Nanobody variants against a Spirochaetia RNA-binding protein

The target is an RNA-binding protein from Spirochaetia: MILVIDAFNAIYKFDDLEEHMHRGQLESAMVGFTKKMAALRNSWKKPLEIHIFFDGKKKQGDDTDRENVAGLKCYYSHDQSADHQIKQFLIACQSPGEVRTVSSDKQVQYFAKKSRSHVQSSEDFAKWVKEVLSNSGPDPEQGKEDPKMTQRDMAYWMDMFKRGKK

The starting nanobody, numbered sequentially along its chain, is: QVQLVESGGGLVQAGGSLRLSCAASGFTSSILMTAWYRQAPGKQRELVAAIVFGVGKYLADFVKGRFTISRGNAKNTVYLQMNSLSVEDTAVYYCATTTEDTGGPFEEYWGQGTQVTVSS

In silico complex, binder last:
């Protein structure tokens, strides 16, 4: 399954991330969402390819357009819109029947259906993610261990969490 | 008050083992990551191991197969189990914790460090 996610449209459907958005904590919301997607990929027992389309920049002063980390493919639209990039992805997609486009934006949903992609609302996606994560993940009290990460995956998290010393 | 306290350092013979603990207290925010770094005299600080909470764990290639990182059953404690120690592992070991705090999206806290000395 290939997930194509309108990231900020989905972010508002997670209470913790919506709270960050309301406080103007854009970077916290983006990192929090990316953590949820990494956890989802680790918990999902079938092949799962995740494409996350963010409006704007990765962080202030960052020129990254796209990156791969932990099996996640992140896209940053800068001065474009995430909707435009999602449409371009769907146009270029060779296997649209394997794609699930996640958005509650009516124009994105319509375009995805026309491209022969499956469509999921952001509300239904958030419910599904919460259900999957509540049934799995690390739990040392139950003997479940944290999954192993690569050096490249760790470098991504280190960059995303990069702050000066307090 | 936010505090990180490393413990478990000391003097050990080569081939021996040590278990470092990082105990976090006074945090009101969610802990996102705990990492172990080390710094030998005259060298740059280097990442040894980390846990990104809810996501996974990482061990640097130079300690893979010898060190393990784990969470304690008690909240806010992270362990670094160091086995098959060599003189090259001699360093000050630091834990660092990344949290979400009210002052910004992420805050990083450091412990004071614990000395690990491996004798031949």
């Amino acid at each position: 399954m290939i997930l194509v996610i309108d990231a900020f449209n989905a972010i508002y459907k997670f209470d913790d991330l919506e709270e960050h958005m309301h406080r103007g904590q854009l970077e916290s919301a983006m990192v929090g969402f990316t953590k949820k997607m990494a956890a989802l990929r680790n918990s999902w027992k079938k092949p799962l390819e995740i494409h996350i389309f963010f409006d704007g920049k990765k962080k202030q002063g960052d020129d990254t357009d796209r990156e791969n980390v932990a099996g996640l493919k992140c896209y940053y639209s800068h001065d474009q819109s995430a909707d435009h990039q999602i449409k371009q992805f769907l146009i270029a997609c060779q296997s649209p029947g394997e794609v699930r486009t996640v958005s509650s934006d009516k124009q994105v949903q319509y375009f995805a259906k026309k491209s022969r992609s499956h469509v999921q609302s952001s509300e239904d996606f958030a419910k599904w993610v919460k259900e999957v994560l509540s049934n799995s993940g690390p739990d040392p009290e139950q003997g479940k261990e944290d999954p192993k990460m690569t050096q490249r995956d760790m470098a991504y998290w280190m960059d995303m969490f990069k702050r000066g010393k307090k | 008050q936010v505090q990180l306290v490393e413990s478990g350092g000391g003097l050990v013979q080569a081939g021996g083992s040590l278990r470092l603990s990082c105990a976090a207290s006074g945090f009101t925010s969610s802990i996102l990551m705990t990492a172990w770094y080390r710094q030998a005299p005259g060298k740059q600080r280097e990442l040894v191991a980390a846990i990104v909470f809810g996501v996974g764990k990482y061990l640097a290639d130079f300690v893979k197969g010898r060190f393990t990182i784990s969470r304690g059953n008690a909240k806010n404690t992270v362990y670094l189990q160091m086995n098959s120690l060599s003189v090259e592992d001699t360093a000050v070991y630091y834990c660092a914790t990344t949290t979400e705090d009210t002052g910004g999206p992420f805050e990083e806290y450091w412990g004071q460090g614990t000395q690990v000395t491996v004798s031949s």

All structures and outcomes here reflect how a computational model sees the interface, and none is a laboratory measurement.

Q: What does G56A, which adds a methyl group in the binder's CDR2, do to the starting design?

A: Predicted affinity is about the same, so the start remains the current lead. G56 only grazes target D146, P147 and M149, whereas alanine rests against A70 and M149. Nearby, binder F53 gains contact with target V31 and T34 but loses its backbone hydrogen bond to K35. Such gains and losses may cancel.

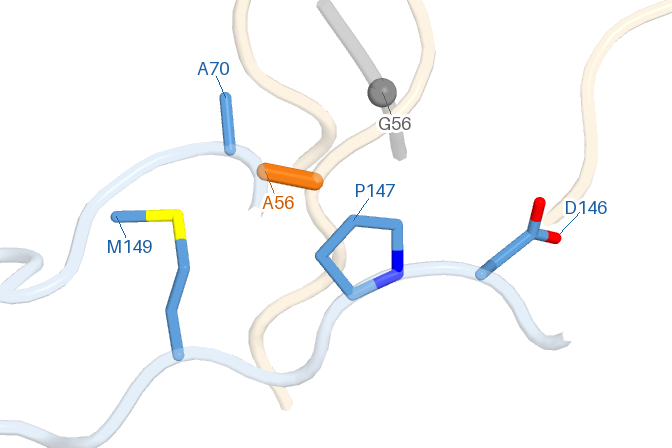
G56A beside target A70, D146, P147 and M149, with the old side chain gray, the new one orange and the target's residues blue. Each close-up shows one of several predicted models, with close polar atoms joined by dashes; the text counts only contacts that most of the models share.

Q: How does a tyrosine at that position, G56Y, fare?

A: It comes out far behind in the prediction. The variant cannot be placed reliably on the target, leaving no contacts to interpret. Plausibly, a large ring does not fit where glycine lies beside the target's loop.

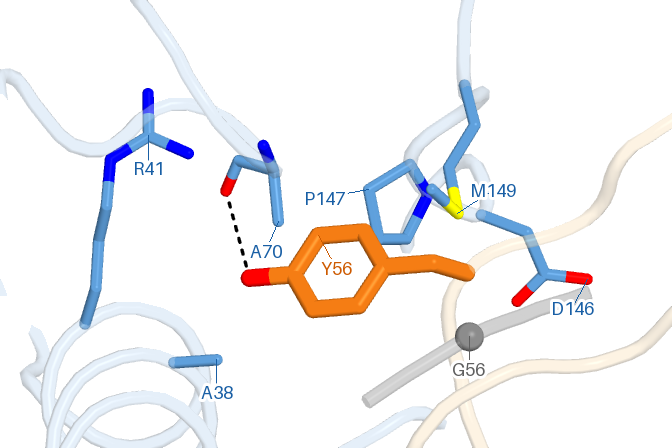
G56Y with target A70, D146, P147 and M149.

Q: What about G56F, the same ring without the hydroxyl?

A: Predicted affinity is lower than the current lead's, and the binding arrangement is again uncertain. With both rings behind and alanine level, bulk seems a likelier problem than the loss of glycine itself.

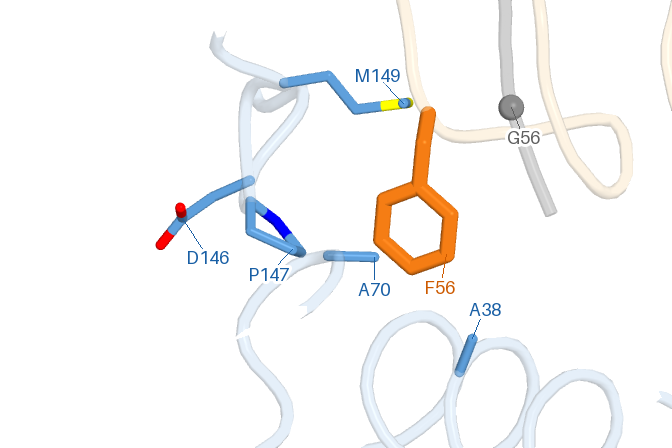
G56F with target A38, A70, P147 and M149.

Q: What happens when K57N removes a positive charge from CDR2?

A: The prediction hardly moves, and the change is not kept. Binder K57 forms a salt bridge with target E145 and lies along D146 and K148. Asparagine gives these up, and binder R71 loses its salt bridge to target D146. The backbone hydrogen bonds from position 57 to target P147 and M149 survive, which may be enough in this design.

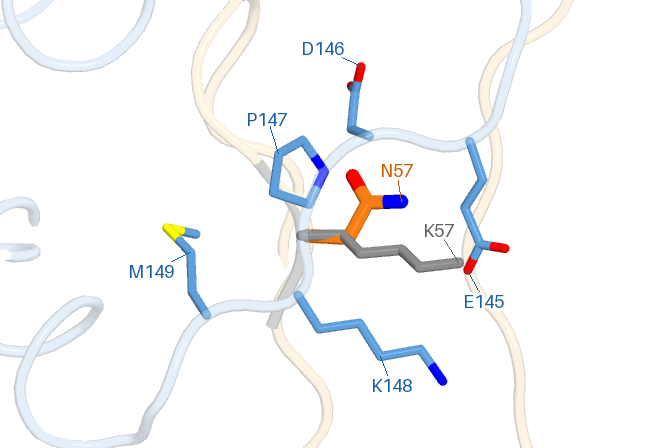
K57N with the target stretch from E145 to M149.

Q: How do the neighboring CDR2 changes G54Y and V55E fare together?

A: The pair is expected to reduce affinity sharply. In the current lead, G54 brushes target A39, while V55 sits against K35, A38 and W157 and makes a backbone hydrogen bond to N42. The variant has no dependable pose. Crowding by tyrosine or a charge beside nonpolar groups could be responsible, but this trial cannot separate them.

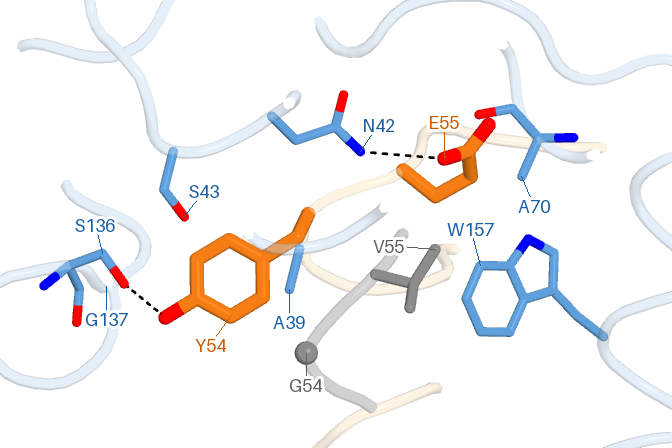
G54Y and V55E with target A39, N42, A70 and W157.

Q: What follows from combining V52I in CDR2 with E100D and P105K in CDR3?

A: The combination comes out ahead in the prediction and becomes the current lead. The larger I52 reaches target V69, keeps M149, W157 and F161, and leaves M154. The shorter D100 loses a hydrogen bond to target H20, and position 105 moves from target R163 to K166.

The binder also shifts. Its S30 gains a hydrogen bond to target K35, and its L32 and F53 meet target V31, while some contacts go, including binder A50 with target M154. No single change can be given the credit.

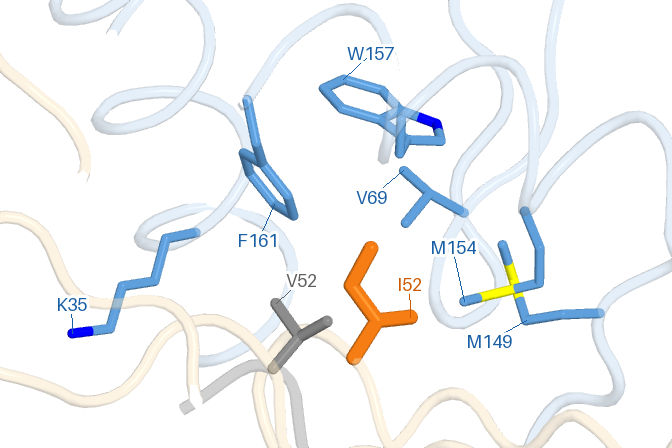
V52I with target V69, M149, M154, W157 and F161.

Q: What is the effect of S30Q, a longer polar side chain in CDR1?

A: Predicted affinity is lower, so serine stays. S30 hydrogen-bonds to target K35, which glutamine scarcely contacts, and binder I52 and F106 lose touch with target V69 and E27, respectively. Glutamine may be too long to position its polar end against this helical lysine.

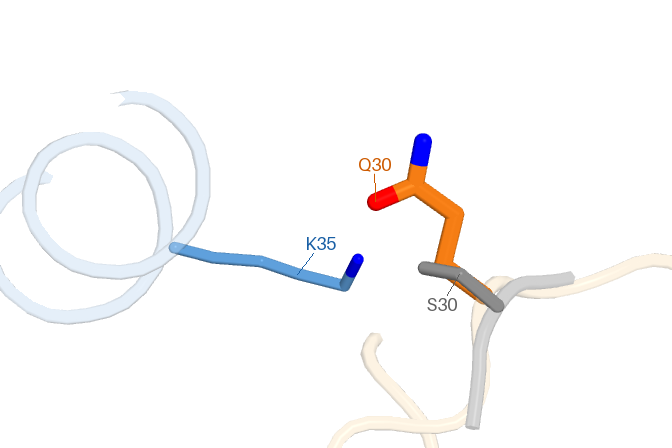
S30Q with target K35.

Q: How does G56L in CDR2 fare alongside K105Q in CDR3?

A: This variant falls far behind in the prediction. It has no trustworthy placement, so the fate of binder K105's contact with target K166 is unknown. Leucine crowding the space near target A70, P147 and M149 would fit the earlier trials at binder position 56, though K105Q may contribute.

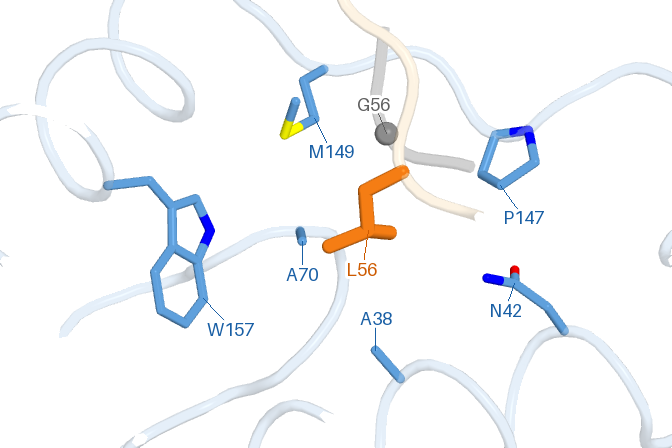
G56L with target A38, A70, P147 and M149.

Q: What do S30D in CDR1 and K105H in CDR3 do together?

A: They are expected to enhance affinity, and both enter the current lead. D30 lies against target K35 and turns serine's hydrogen bond into a salt bridge, as suits a short acid facing a lysine. H105 keeps contact with target K166 and adds a hydrogen bond to its backbone. The mostly neutral histidine may also ease repulsion from the target's lysine-rich end. Either change, or both, could explain the gain.

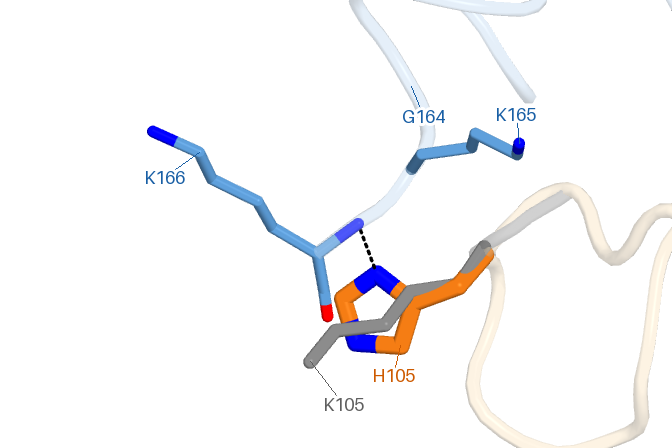
K105H with target G164, K165 and K166.

Q: What happens when I52V returns this CDR2 position to valine?

A: Predicted affinity is essentially unchanged, and isoleucine stays. Valine keeps target V69 and M149 but trades W157 and F161 for M154, which binder A50 also regains. This hydrophobic patch seems to accept either branched side chain.

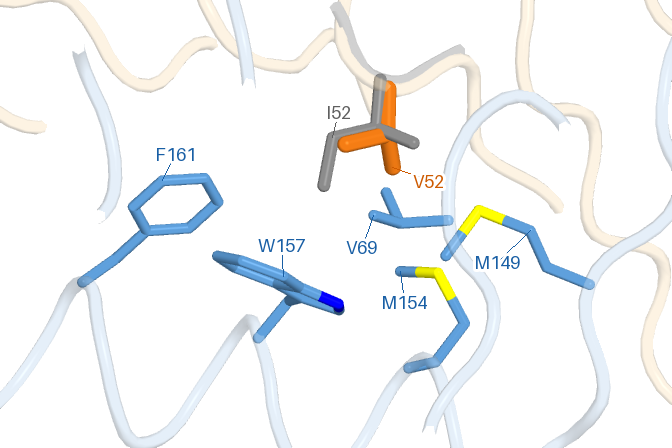
I52V with target V69, M149, M154, W157 and F161.

Q: How do the hydrophobic swaps M33L in CDR1 and V55M in CDR2 fare as a pair?

A: Predicted affinity is much lower. In the current lead, M33 nestles against target M158 and F161, and V55 against N42 and A70. The variant's position is too uncertain to show what replaces these contacts. Side-chain shape may matter as well as hydrophobicity, but neither change is tested alone.

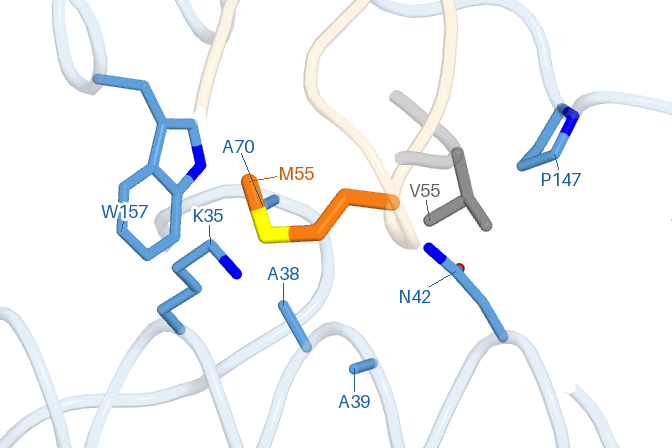
V55M with target A38, N42, A70 and W157.

Q: What comes of enlarging two CDR3 residues with G104K and F106W?

A: The pair is expected to reduce affinity greatly. G104 makes a backbone hydrogen bond to target S28, whereas lysine merely skims H20 and Q25. W106 retains F106's contacts with target S28, V31, F161 and G164, but loses E27 and the backbone hydrogen bond with G164.

The binder shifts, gaining contact with target M154 while its D30 loses the salt bridge to target K35. Extra bulk at either CDR3 position may unsettle the wider interface.

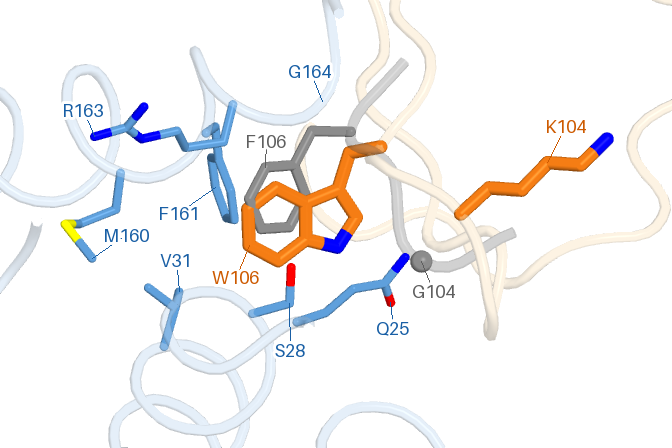
G104K and F106W with target Q25, S28, V31, F161 and G164.

Q: What does K57T, a short branched residue in CDR2, do to the current lead?

A: It comes out far behind in the prediction. Threonine preserves the backbone hydrogen bonds with target P147 and M149 but drops lysine's salt bridge, here with D146. Despite some new contacts elsewhere, binder D30 also loses target K35, and binder L32 loses target V31.

Since K57N is tolerated in the starting design, lost charge alone is an incomplete explanation. Threonine's branching may matter, or the current lead may depend more on this lysine.

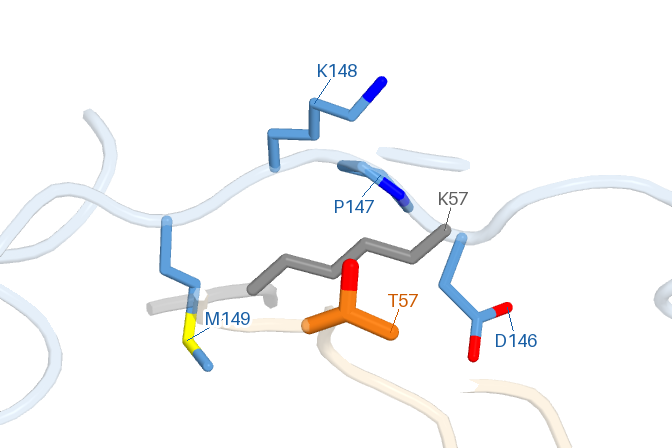
K57T with target D146, P147, K148 and M149.

Q: How does G56F in CDR2 fare with H105G and F106M in CDR3?

A: Predicted affinity is far lower, and no reliable arrangement emerges. The changes remove the histidine beside target K166 and the ring lying on target E27, S28, V31, F161 and G164. G56F is already unfavorable alone in the starting design, so the cost of the CDR3 changes remains unclear.

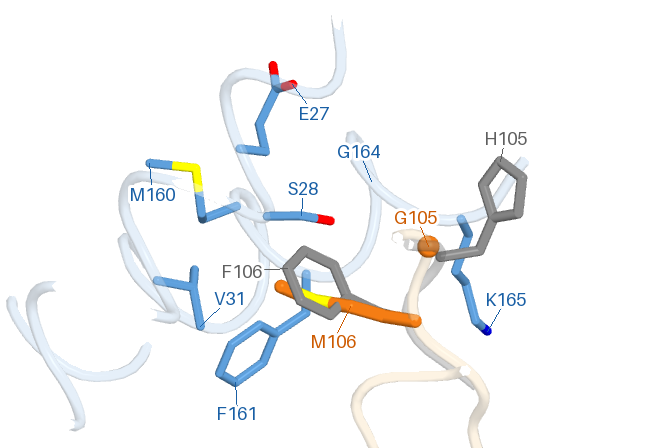
H105G and F106M, laid onto the earlier design's pose, with target S28, V31, F161, G164 and K165.

Q: What happens when D100Q replaces an acid in CDR3 with a neutral amide?

A: Predicted affinity is higher, and the change joins the current lead. Both residues make only glancing contact with target H20 and S28, so direct contacts do not explain the result. Binder G103 gains a backbone hydrogen bond to target R23, while binder H105 loses its hydrogen bond to target K166 and binder F53 leaves target A70. Glutamine may act indirectly, by letting CDR3 settle differently.

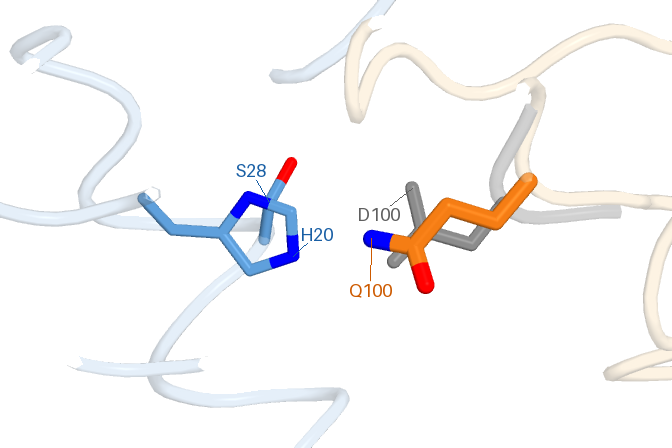
D100Q with target H20 and S28.

The best design overall carries S30D, V52I, E100Q and P105H relative to the start. It comes out far ahead of the start in the prediction, with moderate confidence in its modelled interface.

Its sequence is: QVQLVESGGGLVQAGGSLRLSCAASGFTSDILMTAWYRQAPGKQRELVAAIIFGVGKYLADFVKGRFTISRGNAKNTVYLQMNSLSVEDTAVYYCATTTQDTGGHFEEYWGQGTQVTVSS

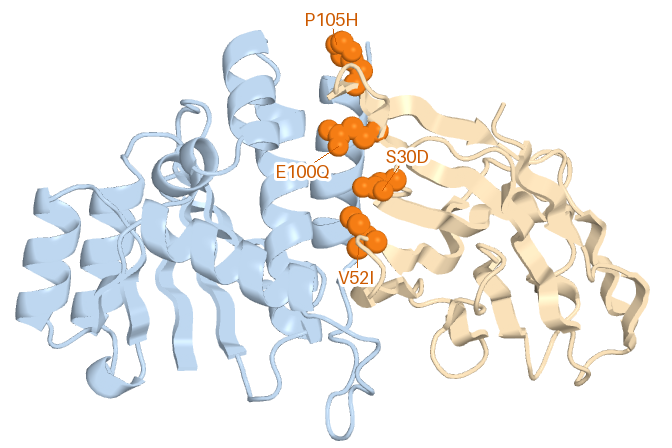
The whole final complex, with the target pale blue, the binder pale orange and the side chains that differ from the start as orange spheres.

Against this target, the predictions favor a hydrophobic center with polar contacts around it. Binder L32, M33, I52, F53 and F106 cover a surface that includes target V31, V69, W157 and F161, while binder Y58 lies along target M149 to M154. Binder position 52 takes isoleucine or valine about equally well.

Around that center, the favored binder has a short side chain at 30 that can bond with target K35, aspartate in the best design. It keeps K57, which pairs with target D146 and joins backbones with M149. Its CDR3 has a neutral glutamine at 100, glycines at 103 and 104 whose backbones bond to target R23, Q25 and S28, and histidine at 105 against the target's terminal lysines.

The predictions favor glycine or alanine at binder position 56 and argue against bulk there, glutamine at 30 and threonine at 57. They also suggest keeping binder M33, G54, V55, G104 and F106, though that evidence comes only from combined changes.